A protein surface that mixes oily side chains with acidic ones poses an awkward problem. Burying the oily groups is favourable, but a partner that covers them may also strip water from nearby carboxylates, which then need hydrogen bonds or positive charge in return. The site studied here was such a surface, a largely helical face of a bacterial RelE/ParE family toxin from a type II toxin-antitoxin system, and the binder was a nanobody.

Target sequence: MRTFVVINENIQTQLDKDIKSALFDEEVRLLIAFWKTEIEEIGFDDYLISDLAQSLDDHRLSKDRQGERSITLNPKGGRLIYKYFKGKVTVKVIKISPDHNYS

Starting nanobody: EVQLVESGGGLVQAGGSLGLSCSASGLILRFLANGWYRQAPGKQREFVARIASDGKTDYADTVKGRFTISRDNAKNTVYLQMNSLKPEDTAVYYCSSSVTSRYRYWGQGTLVTVSS

Computed backbone of the complex, before any changes:
């Protein structure tokens, strides 16, 4: 099953700003591109049980973000928050935050 | 594009040492399990060494104590130091990186020949 990973332009623009402001290192672009590529290559179900998902501490969120998942982008607590839409076989990136305070 | 490129293979005398390296592009090795496999002529490819994303290592019994796997995360490179080499170690050595047990990337291989 081919999974699509969608990162809308407004999220990309905010990431670019955060990199220019040194809230993220440039390396985070490579990590996000790698993450997207691997999910699209192997599919979401296989990704969830992968060494990549485990290494990124991929986990479900709760409370006001129920249905969303988070991965860790750096030791400073940077996060990517996303949601998987099974019916569309699509991962949609919701937010890329330079710290773990993503509410 | 994913690419794993092995280097360091060659001809070495029995009892000698040889260091292999594997450089990665299109992959970020610190997030994956990385390993070395080898295939001697007429034999099946066999496991040699593995380093997990958390740094834990595992070795085939036939190489324990002689071979050491390591990873330099800054250089995105995995290494295999081979000491006390034996003619039985002659093989093509393949670098690998696995996303899951079923989904693995391979390099092209580097030949190691150990003469008696």

Every structure described here, like every gain, loss or tie, was a computational estimate and not a measurement. Nanobody residues are numbered sequentially along the chain, without an antibody numbering scheme. All substitutions were in the nanobody, and each mutant was built on the running best and compared with it. The starting design, which could not be placed on the toxin with confidence, was the first running best.

The substitution p.Tyr105His, in the CDR3 loop, left computed binding essentially level. With either aromatic ring the nanobody lacked a reliable position on the toxin, so there were no contacts to compare. The starting design stayed in place.

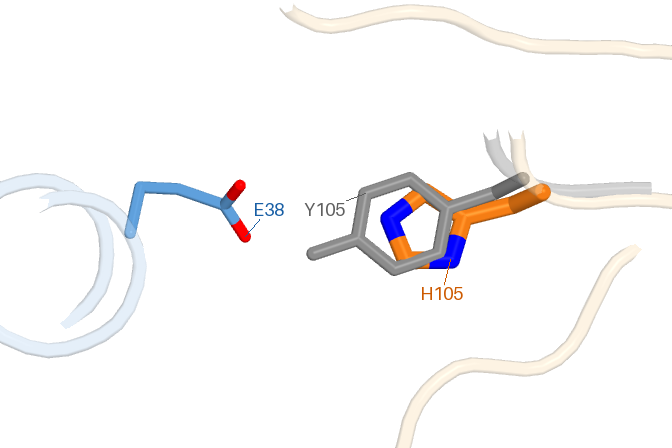
The p.Tyr105His substitution is shown with toxin Glu38; in the close-ups the old side chain is gray, the new one orange and the target's residues blue. In every panel, a dashed line is a polar contact in that particular model; the text counts only contacts that most of the models share.

A mutant combining p.Ile28Pro and p.Phe31Leu in CDR1 with p.Val99Thr and p.Tyr103Arg in CDR3 came out ahead in the prediction and became the running best. A defined interface now appeared. In CDR1, Pro28 lay against toxin Phe34, while the nanobody's Leu31 nestled among the toxin's Leu31, Leu52, Ser55 and Leu56 and hydrogen-bonded to Ser55 through its backbone. In CDR3, Thr99 hydrogen-bonded to toxin Glu38, made a backbone-to-backbone bond with Asp51 and touched Leu52. Arg103 rested against toxin Glu38 and Glu41, forming a salt bridge with the former. Oily groups had met oily groups and acids had found partners, although no single substitution could claim the gain.

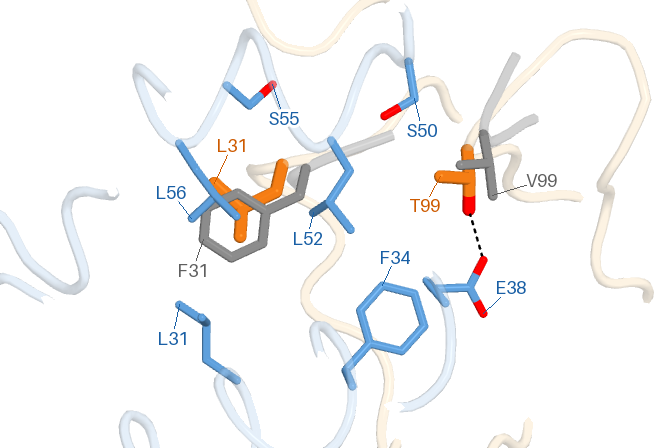
The p.Phe31Leu and p.Val99Thr substitutions are shown with toxin residues including Leu31, Phe34, Glu38, Leu52 and Leu56.

With p.Thr100Val in CDR3, computed binding went up, and the valine was kept. Threonine had leaned only on toxin Ser50. Valine, which has a methyl in place of the hydroxyl, packed against toxin Glu38, Ile42, Ser50 and Leu52, and its backbone hydrogen-bonded to Glu38. The nanobody also shifted: its Ser101 bonded to Glu38 through both backbone and side chain, and its Leu31 reached toxin Phe34. Pro28 left Phe34, and nanobody Arg30 gave up a salt bridge to toxin Glu27 and a bond to the backbone of Leu73. A fully nonpolar side chain probably seated CDR3 better beside the toxin's Ile42 and Leu52.

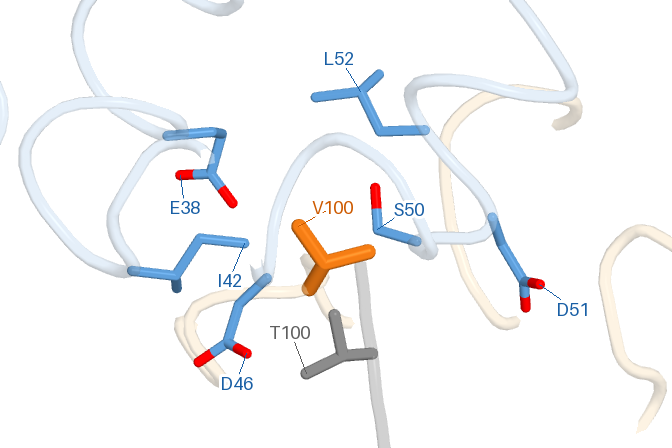
The p.Thr100Val substitution is shown with toxin residues including Glu38, Ile42, Ser50 and Leu52.

Computed binding went down sharply with p.Arg30Met in CDR1, so arginine stayed. Arg30 had made a backbone hydrogen bond to toxin Ser55, and its side chain had bonded to that serine's backbone. Methionine is long and flexible too, but its side chain cannot donate such a bond, which may explain why the mutant had no dependable placement.

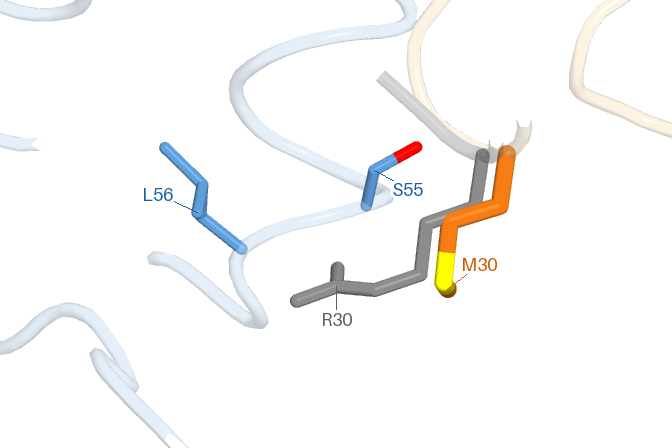
The p.Arg30Met mutant is laid onto the earlier design's pose, beside toxin Ser55 and Leu56.

The substitution p.Pro28Ile, which restored the original CDR1 residue, came out far ahead in the prediction and gave a new running best. Proline had by then lost steady contact with the toxin, whereas isoleucine packed against toxin Leu30 and Leu31. Nanobody Leu27 slipped off toxin Phe34, but the added hydrophobic cover, perhaps helped by a less constrained backbone, apparently outweighed this. The earlier winning combination had therefore contained a substitution that was worth undoing.

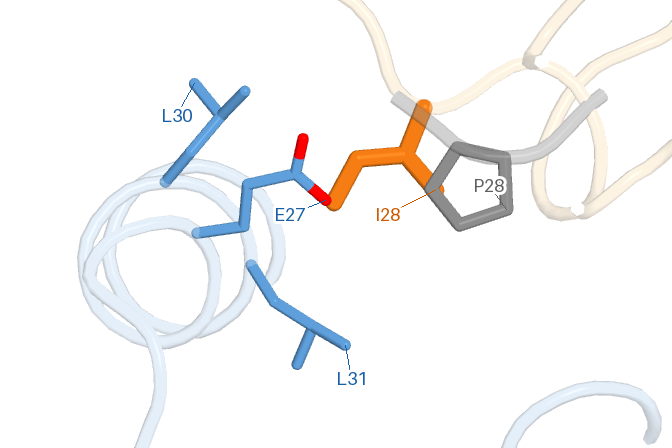
The p.Pro28Ile substitution is shown with toxin Glu27, Leu30 and Leu31.

Together, p.Leu31Thr, p.Leu32Ile, p.Thr99Leu and p.Val100Leu fell far behind in the prediction and were dropped. In the running best, the nanobody's Leu31, Leu32 and Thr99 all touched toxin Phe34, and Thr99 and Val100 both hydrogen-bonded to toxin Glu38. The mutant could not be positioned reliably. It had a shorter, more polar residue at 31, no hydroxyl at 99 and extra bulk at 100, any of which might have been responsible.

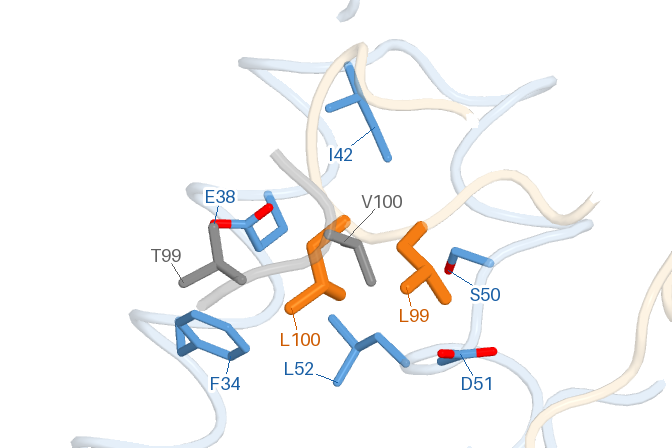
The p.Val100Leu and p.Thr99Leu substitutions are shown with toxin residues including Phe34, Glu38, Ile42 and Leu52.

When p.Leu27Met was made in CDR1, computed binding went down, and leucine was retained. Both side chains merely grazed toxin Leu30, so the contacts did not explain the loss.

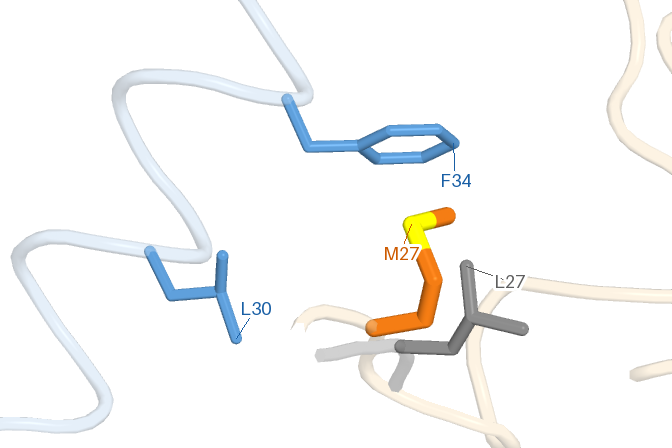
The p.Leu27Met substitution is shown with toxin Leu30 and Phe34.

At the same position, p.Leu27Phe came out far behind in the prediction and was also set aside. The ring did not keep even leucine's light touch on toxin Leu30, and in CDR2, Ser53 lost its hydrogen bond to toxin Ser55. Since both replacements were hydrophobic, leucine's particular shape may have mattered, possibly by supporting the loop.

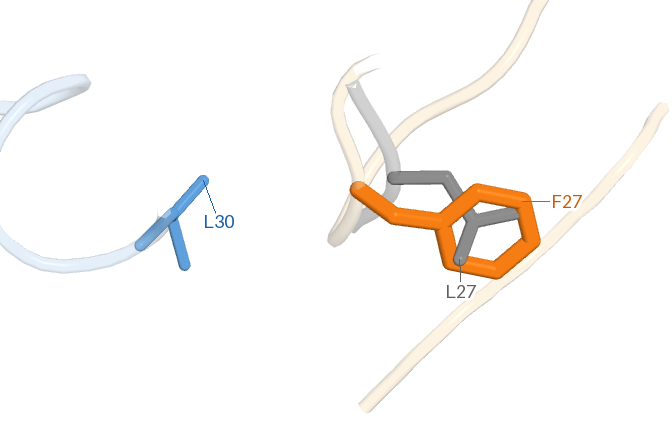
The p.Leu27Phe substitution is shown with toxin Leu30.

The CDR1 substitution p.Leu31Met sent computed binding steeply down and was not kept. Leucine had fitted among toxin Leu31, Phe34, Leu52 and Leu56; methionine reached toxin Trp35 but let go of Leu56. Nanobody Val100 gained contact with toxin Ile42, while Ser53 exchanged its bond to toxin Ser55 for one to the backbone of Asp51. Nanobody Asp54 also ended up near Asp51, bringing like charges together. The longer, unbranched chain seemed to fit the pocket differently, at a cost to neighbouring CDR2.

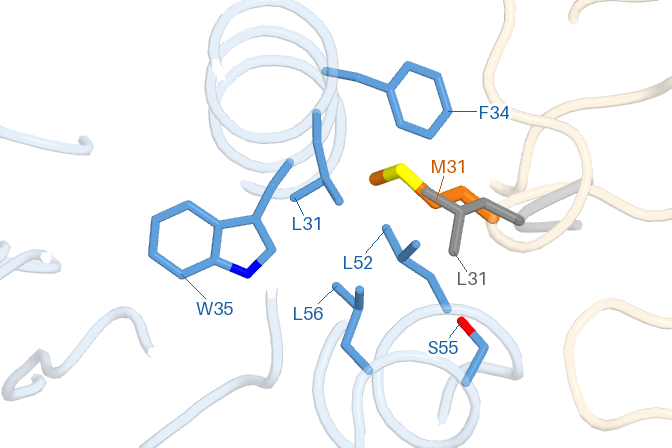
The p.Leu31Met substitution is shown with toxin residues including Leu31, Phe34, Trp35, Leu52 and Leu56.

With p.Arg103Tyr, a return to the original CDR3 residue, computed binding went down a long way, and arginine remained. Arg103 had formed salt bridges with toxin Glu38 and Glu41, whereas uncharged tyrosine lay against toxin Ile42. The nanobody moved, costing Thr99 its contact with toxin Phe34 and both Thr99 and Val100 their hydrogen bonds to Glu38. In exchange, nanobody Leu27 and Ile28 reached Phe34, and the backbone of nanobody Leu31 bonded to toxin Ser55. This single substitution suggested that arginine's charge helped hold CDR3 over the glutamates.

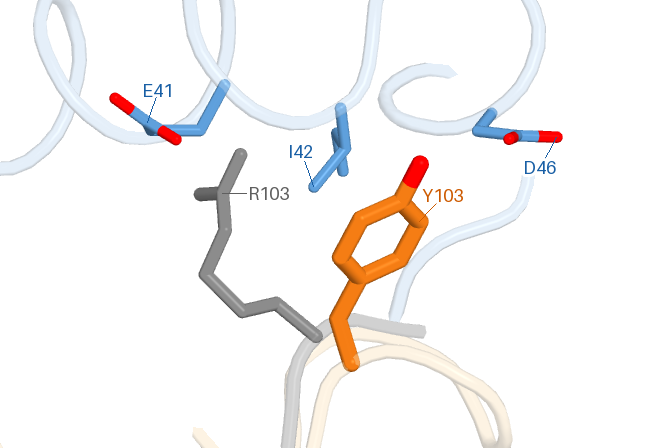
For p.Arg103Tyr, the old binder is laid onto the new pose, with toxin Glu41, Ile42 and Asp46 drawn.

Pairing p.Gly26Leu in CDR1 with p.Thr99Arg in CDR3 put the mutant far behind in the prediction, and neither was carried forward. Gly26 had only brushed toxin Leu30, while Thr99 had fitted against toxin Phe34 and Glu38, hydrogen-bonding to the latter. No trustworthy arrangement emerged for the mutant. Arginine might have been too large for that spot despite the nearby acid, or the loop might have needed glycine's flexibility.

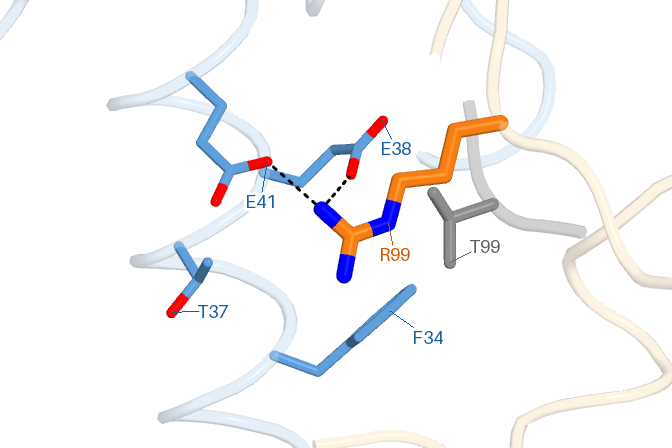
The p.Thr99Arg substitution is shown with toxin Phe34, Thr37, Glu38 and Glu41.

For p.Ser101Asn in CDR3, computed binding went down heavily, leaving the running best unchanged. Serine had bonded to toxin Glu38 through both backbone and hydroxyl while resting against Glu41. Asparagine can also donate hydrogen bonds, yet the modelled complex became uncertain. Its larger amide probably could not reproduce serine's close geometry.

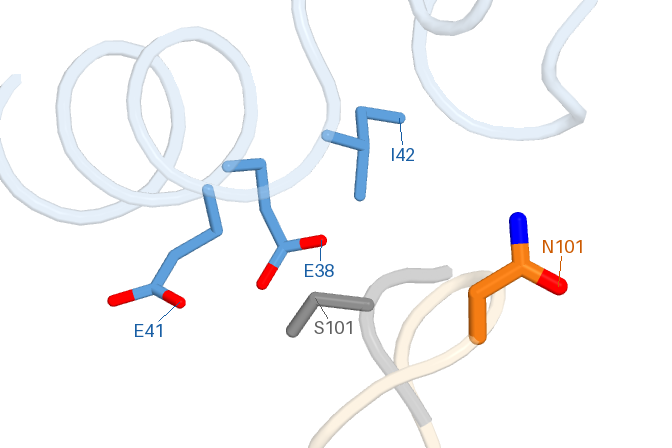
The p.Ser101Asn substitution is shown with toxin Glu38, Glu41 and Ile42.

The mutant p.Leu31Ala came out far behind in the prediction and was discarded. A lone methyl could hardly span toxin Leu31, Phe34, Leu52 and Leu56 as leucine had, and no reliable placement was found. Taken with the methionine result, this suggested that the pocket needed both enough bulk and a suitable shape.

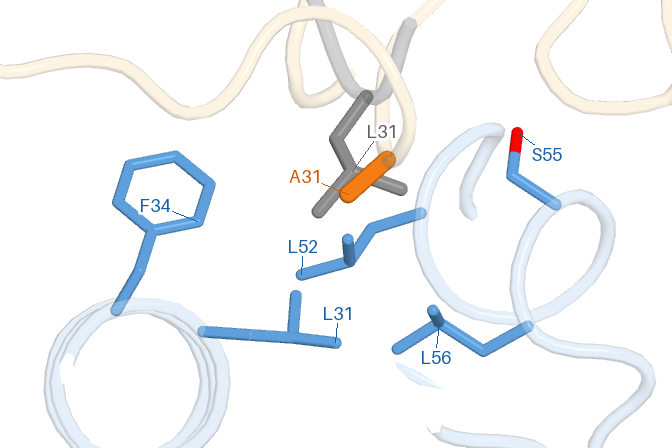
The p.Leu31Ala substitution is shown with toxin Leu31, Phe34, Leu52, Ser55 and Leu56.

Combining p.Ala33Pro in CDR1 with p.Thr99Val, p.Val100Gly and p.Arg103Tyr in CDR3 drove computed binding far down, and the set was rejected. In a shifted complex, Pro33 touched toxin Asp51, where alanine had made no lasting contact, and Tyr103 traded the salt bridges for packing on toxin Ile42 and Asp46. Val99 and Gly100 only skimmed the surface, and the hydrogen bonds from nanobody positions 99 to 101 to toxin Glu38 vanished. Nanobody Ile28 left toxin Leu30, while CDR1 gained the same contacts with toxin Phe34 and Ser55 as with p.Arg103Tyr alone. That substitution had already been costly by itself, so the others' shares were unclear.

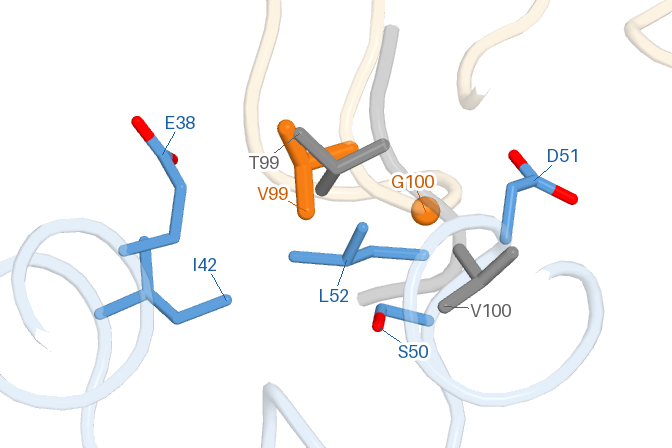
For p.Val100Gly and p.Thr99Val, the old binder is laid onto the new pose, with toxin Glu38, Ile42, Ser50, Asp51 and Leu52 drawn.

The pair p.Leu32Tyr and p.Val100Ala finished far behind in the prediction and was not adopted. Nanobody Leu32 had covered toxin Phe34, and Val100 had packed against toxin Glu38, Ser50 and Leu52. The mutant lacked a dependable position, consistent with crowding by tyrosine, a gap left by alanine, or both.

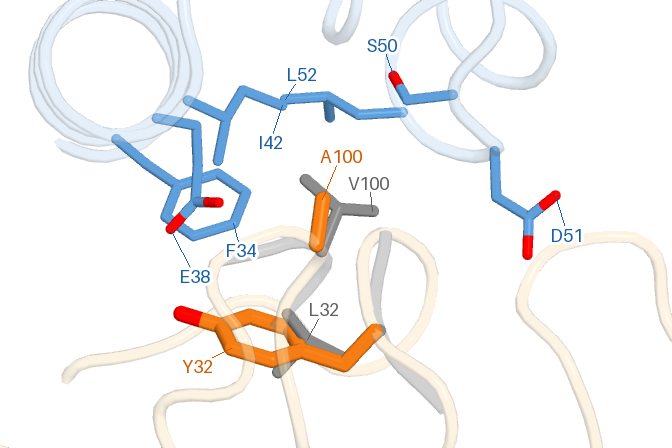
The p.Val100Ala and p.Leu32Tyr substitutions are shown with toxin residues including Phe34, Glu38, Ser50 and Leu52.

With p.Leu31Ile, p.Val100Ile, p.Ser101Thr and p.Arg103Lys together, computed binding went down sharply, so the running best stood. Each substitution preserved the chemical class but altered branching, size or reach. Those nanobody positions had supplied packing around toxin Leu52 and polar bonds to toxin Glu38 and Glu41, and the mutant could no longer be placed with confidence. The interface appeared sensitive to shape, though the culprit was not isolated.

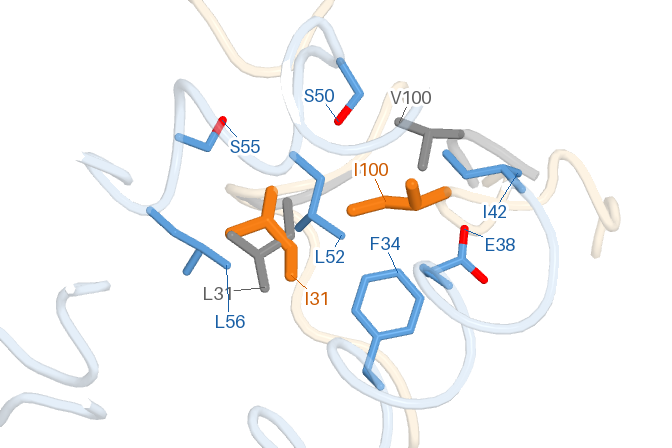
The mutant carrying p.Val100Ile and p.Leu31Ile is laid onto the earlier design's pose, with toxin residues including Phe34, Glu38, Leu52 and Leu56.

A mutant with p.Leu32Val in CDR1 and p.Asp54Asn in CDR2 came out ahead in the prediction and took over as the running best. The smaller valine still packed against toxin Phe34. Asn54 lightly touched toxin Gln54, where aspartate had held no steady contact, and nanobody Val100 gained packing against toxin Ile42. Removing a negative charge near an acidic surface may have helped, as may a closer fit around valine, but the two were not tested separately.

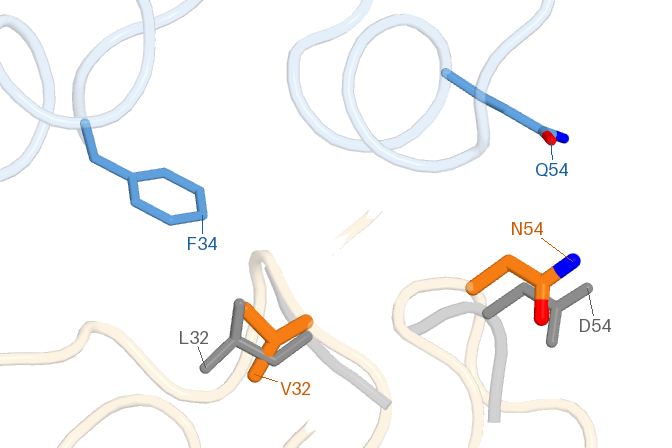
The p.Leu32Val and p.Asp54Asn substitutions are shown with toxin Phe34 and Gln54.

Computed binding went down steeply with p.Ile28Gly in CDR1, and isoleucine was retained. It had been lying across toxin Glu27, Leu30 and Leu31, whereas glycine, with no side chain, made no persistent contact. Proline had also fared much worse than isoleucine here, so hydrophobic reach seemed more important than loop flexibility alone.

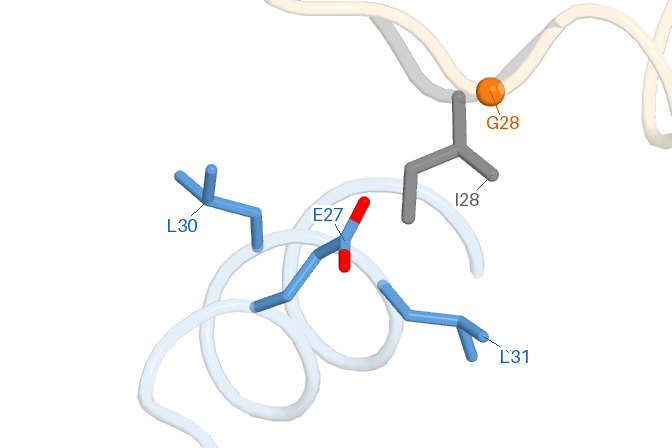
The p.Ile28Gly substitution is shown with toxin Glu27, Leu30 and Leu31.

The combination of p.Ile28Pro, p.Leu31Tyr, p.Thr99Ile and p.Val100Ala came out far behind in the prediction and was not kept. It withdrew isoleucine from toxin Leu30 and Leu31, put a bulky ring at the pocket-filling nanobody position 31, removed the hydroxyl at 99 that had bonded to toxin Glu38, and shortened the side chain beside toxin Ile42 and Leu52. No credible placement remained, and the loss could not be assigned to one change.

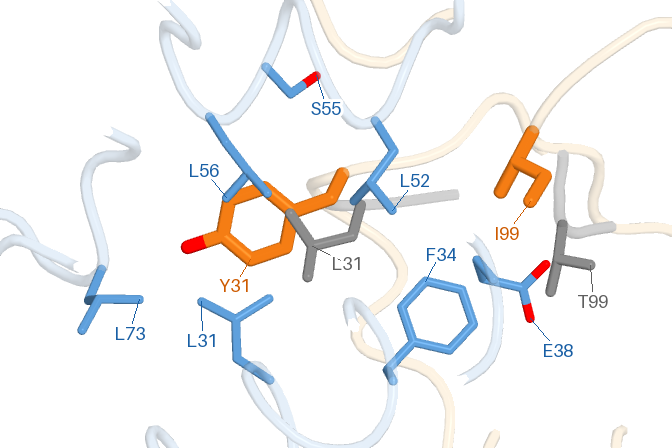
The p.Leu31Tyr and p.Thr99Ile substitutions are shown with toxin residues including Leu31, Phe34, Glu38, Leu52 and Leu56.

The best design overall carried p.Phe31Leu, p.Leu32Val, p.Asp54Asn, p.Val99Thr, p.Thr100Val and p.Tyr103Arg. It came out far ahead of the start in the prediction, with a confidently modelled interface.

Final nanobody: EVQLVESGGGLVQAGGSLGLSCSASGLILRLVANGWYRQAPGKQREFVARIASNGKTDYADTVKGRFTISRDNAKNTVYLQMNSLKPEDTAVYYCSSSTVSRRRYWGQGTLVTVSS

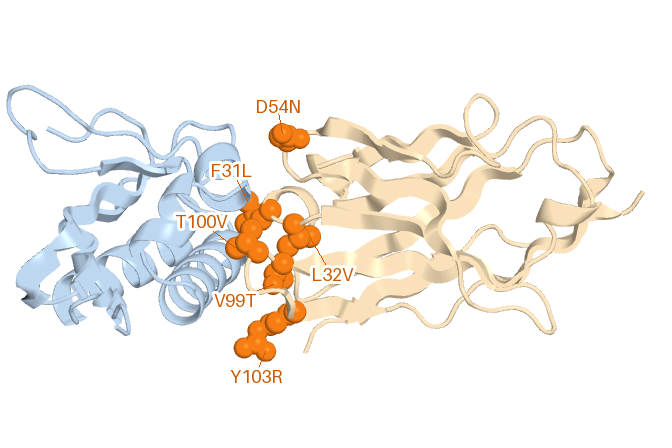
The whole final complex is shown with the target pale blue, the binder pale orange and the side chains that differ from the start as orange spheres.

For the toxin's oily patch, the predictions favored branched aliphatic side chains in CDR1. In the best design, nanobody Ile28 covered toxin Glu27, Leu30 and Leu31, nanobody Leu31 filled the pocket of toxin Leu31, Phe34, Leu52 and Leu56, and Leu27 and Val32 lay against Phe34. In CDR3, nonpolar Val100 suited the space beside toxin Ile42, Ser50 and Leu52.

For the toxin's acids, the predictions favored small hydrogen-bond donors backed by a positive charge. Nanobody Thr99, Ser101 and the backbone of Val100 engaged toxin Glu38, while Ser101 also bonded to Glu41 and Arg103 formed a salt bridge with it. Ser53 in CDR2 bonded to toxin Ser55. Arginine was preferred at nanobody position 30 and, more tentatively, neutral asparagine at 54.

The clearest things to avoid, as predicted from single substitutions, were methionine or phenylalanine at nanobody position 27, proline or glycine at 28, methionine at 30, alanine or methionine at 31, asparagine at 101 and tyrosine at 103. Throughout, the predictions favored side chains that matched this surface in shape as well as in chemistry.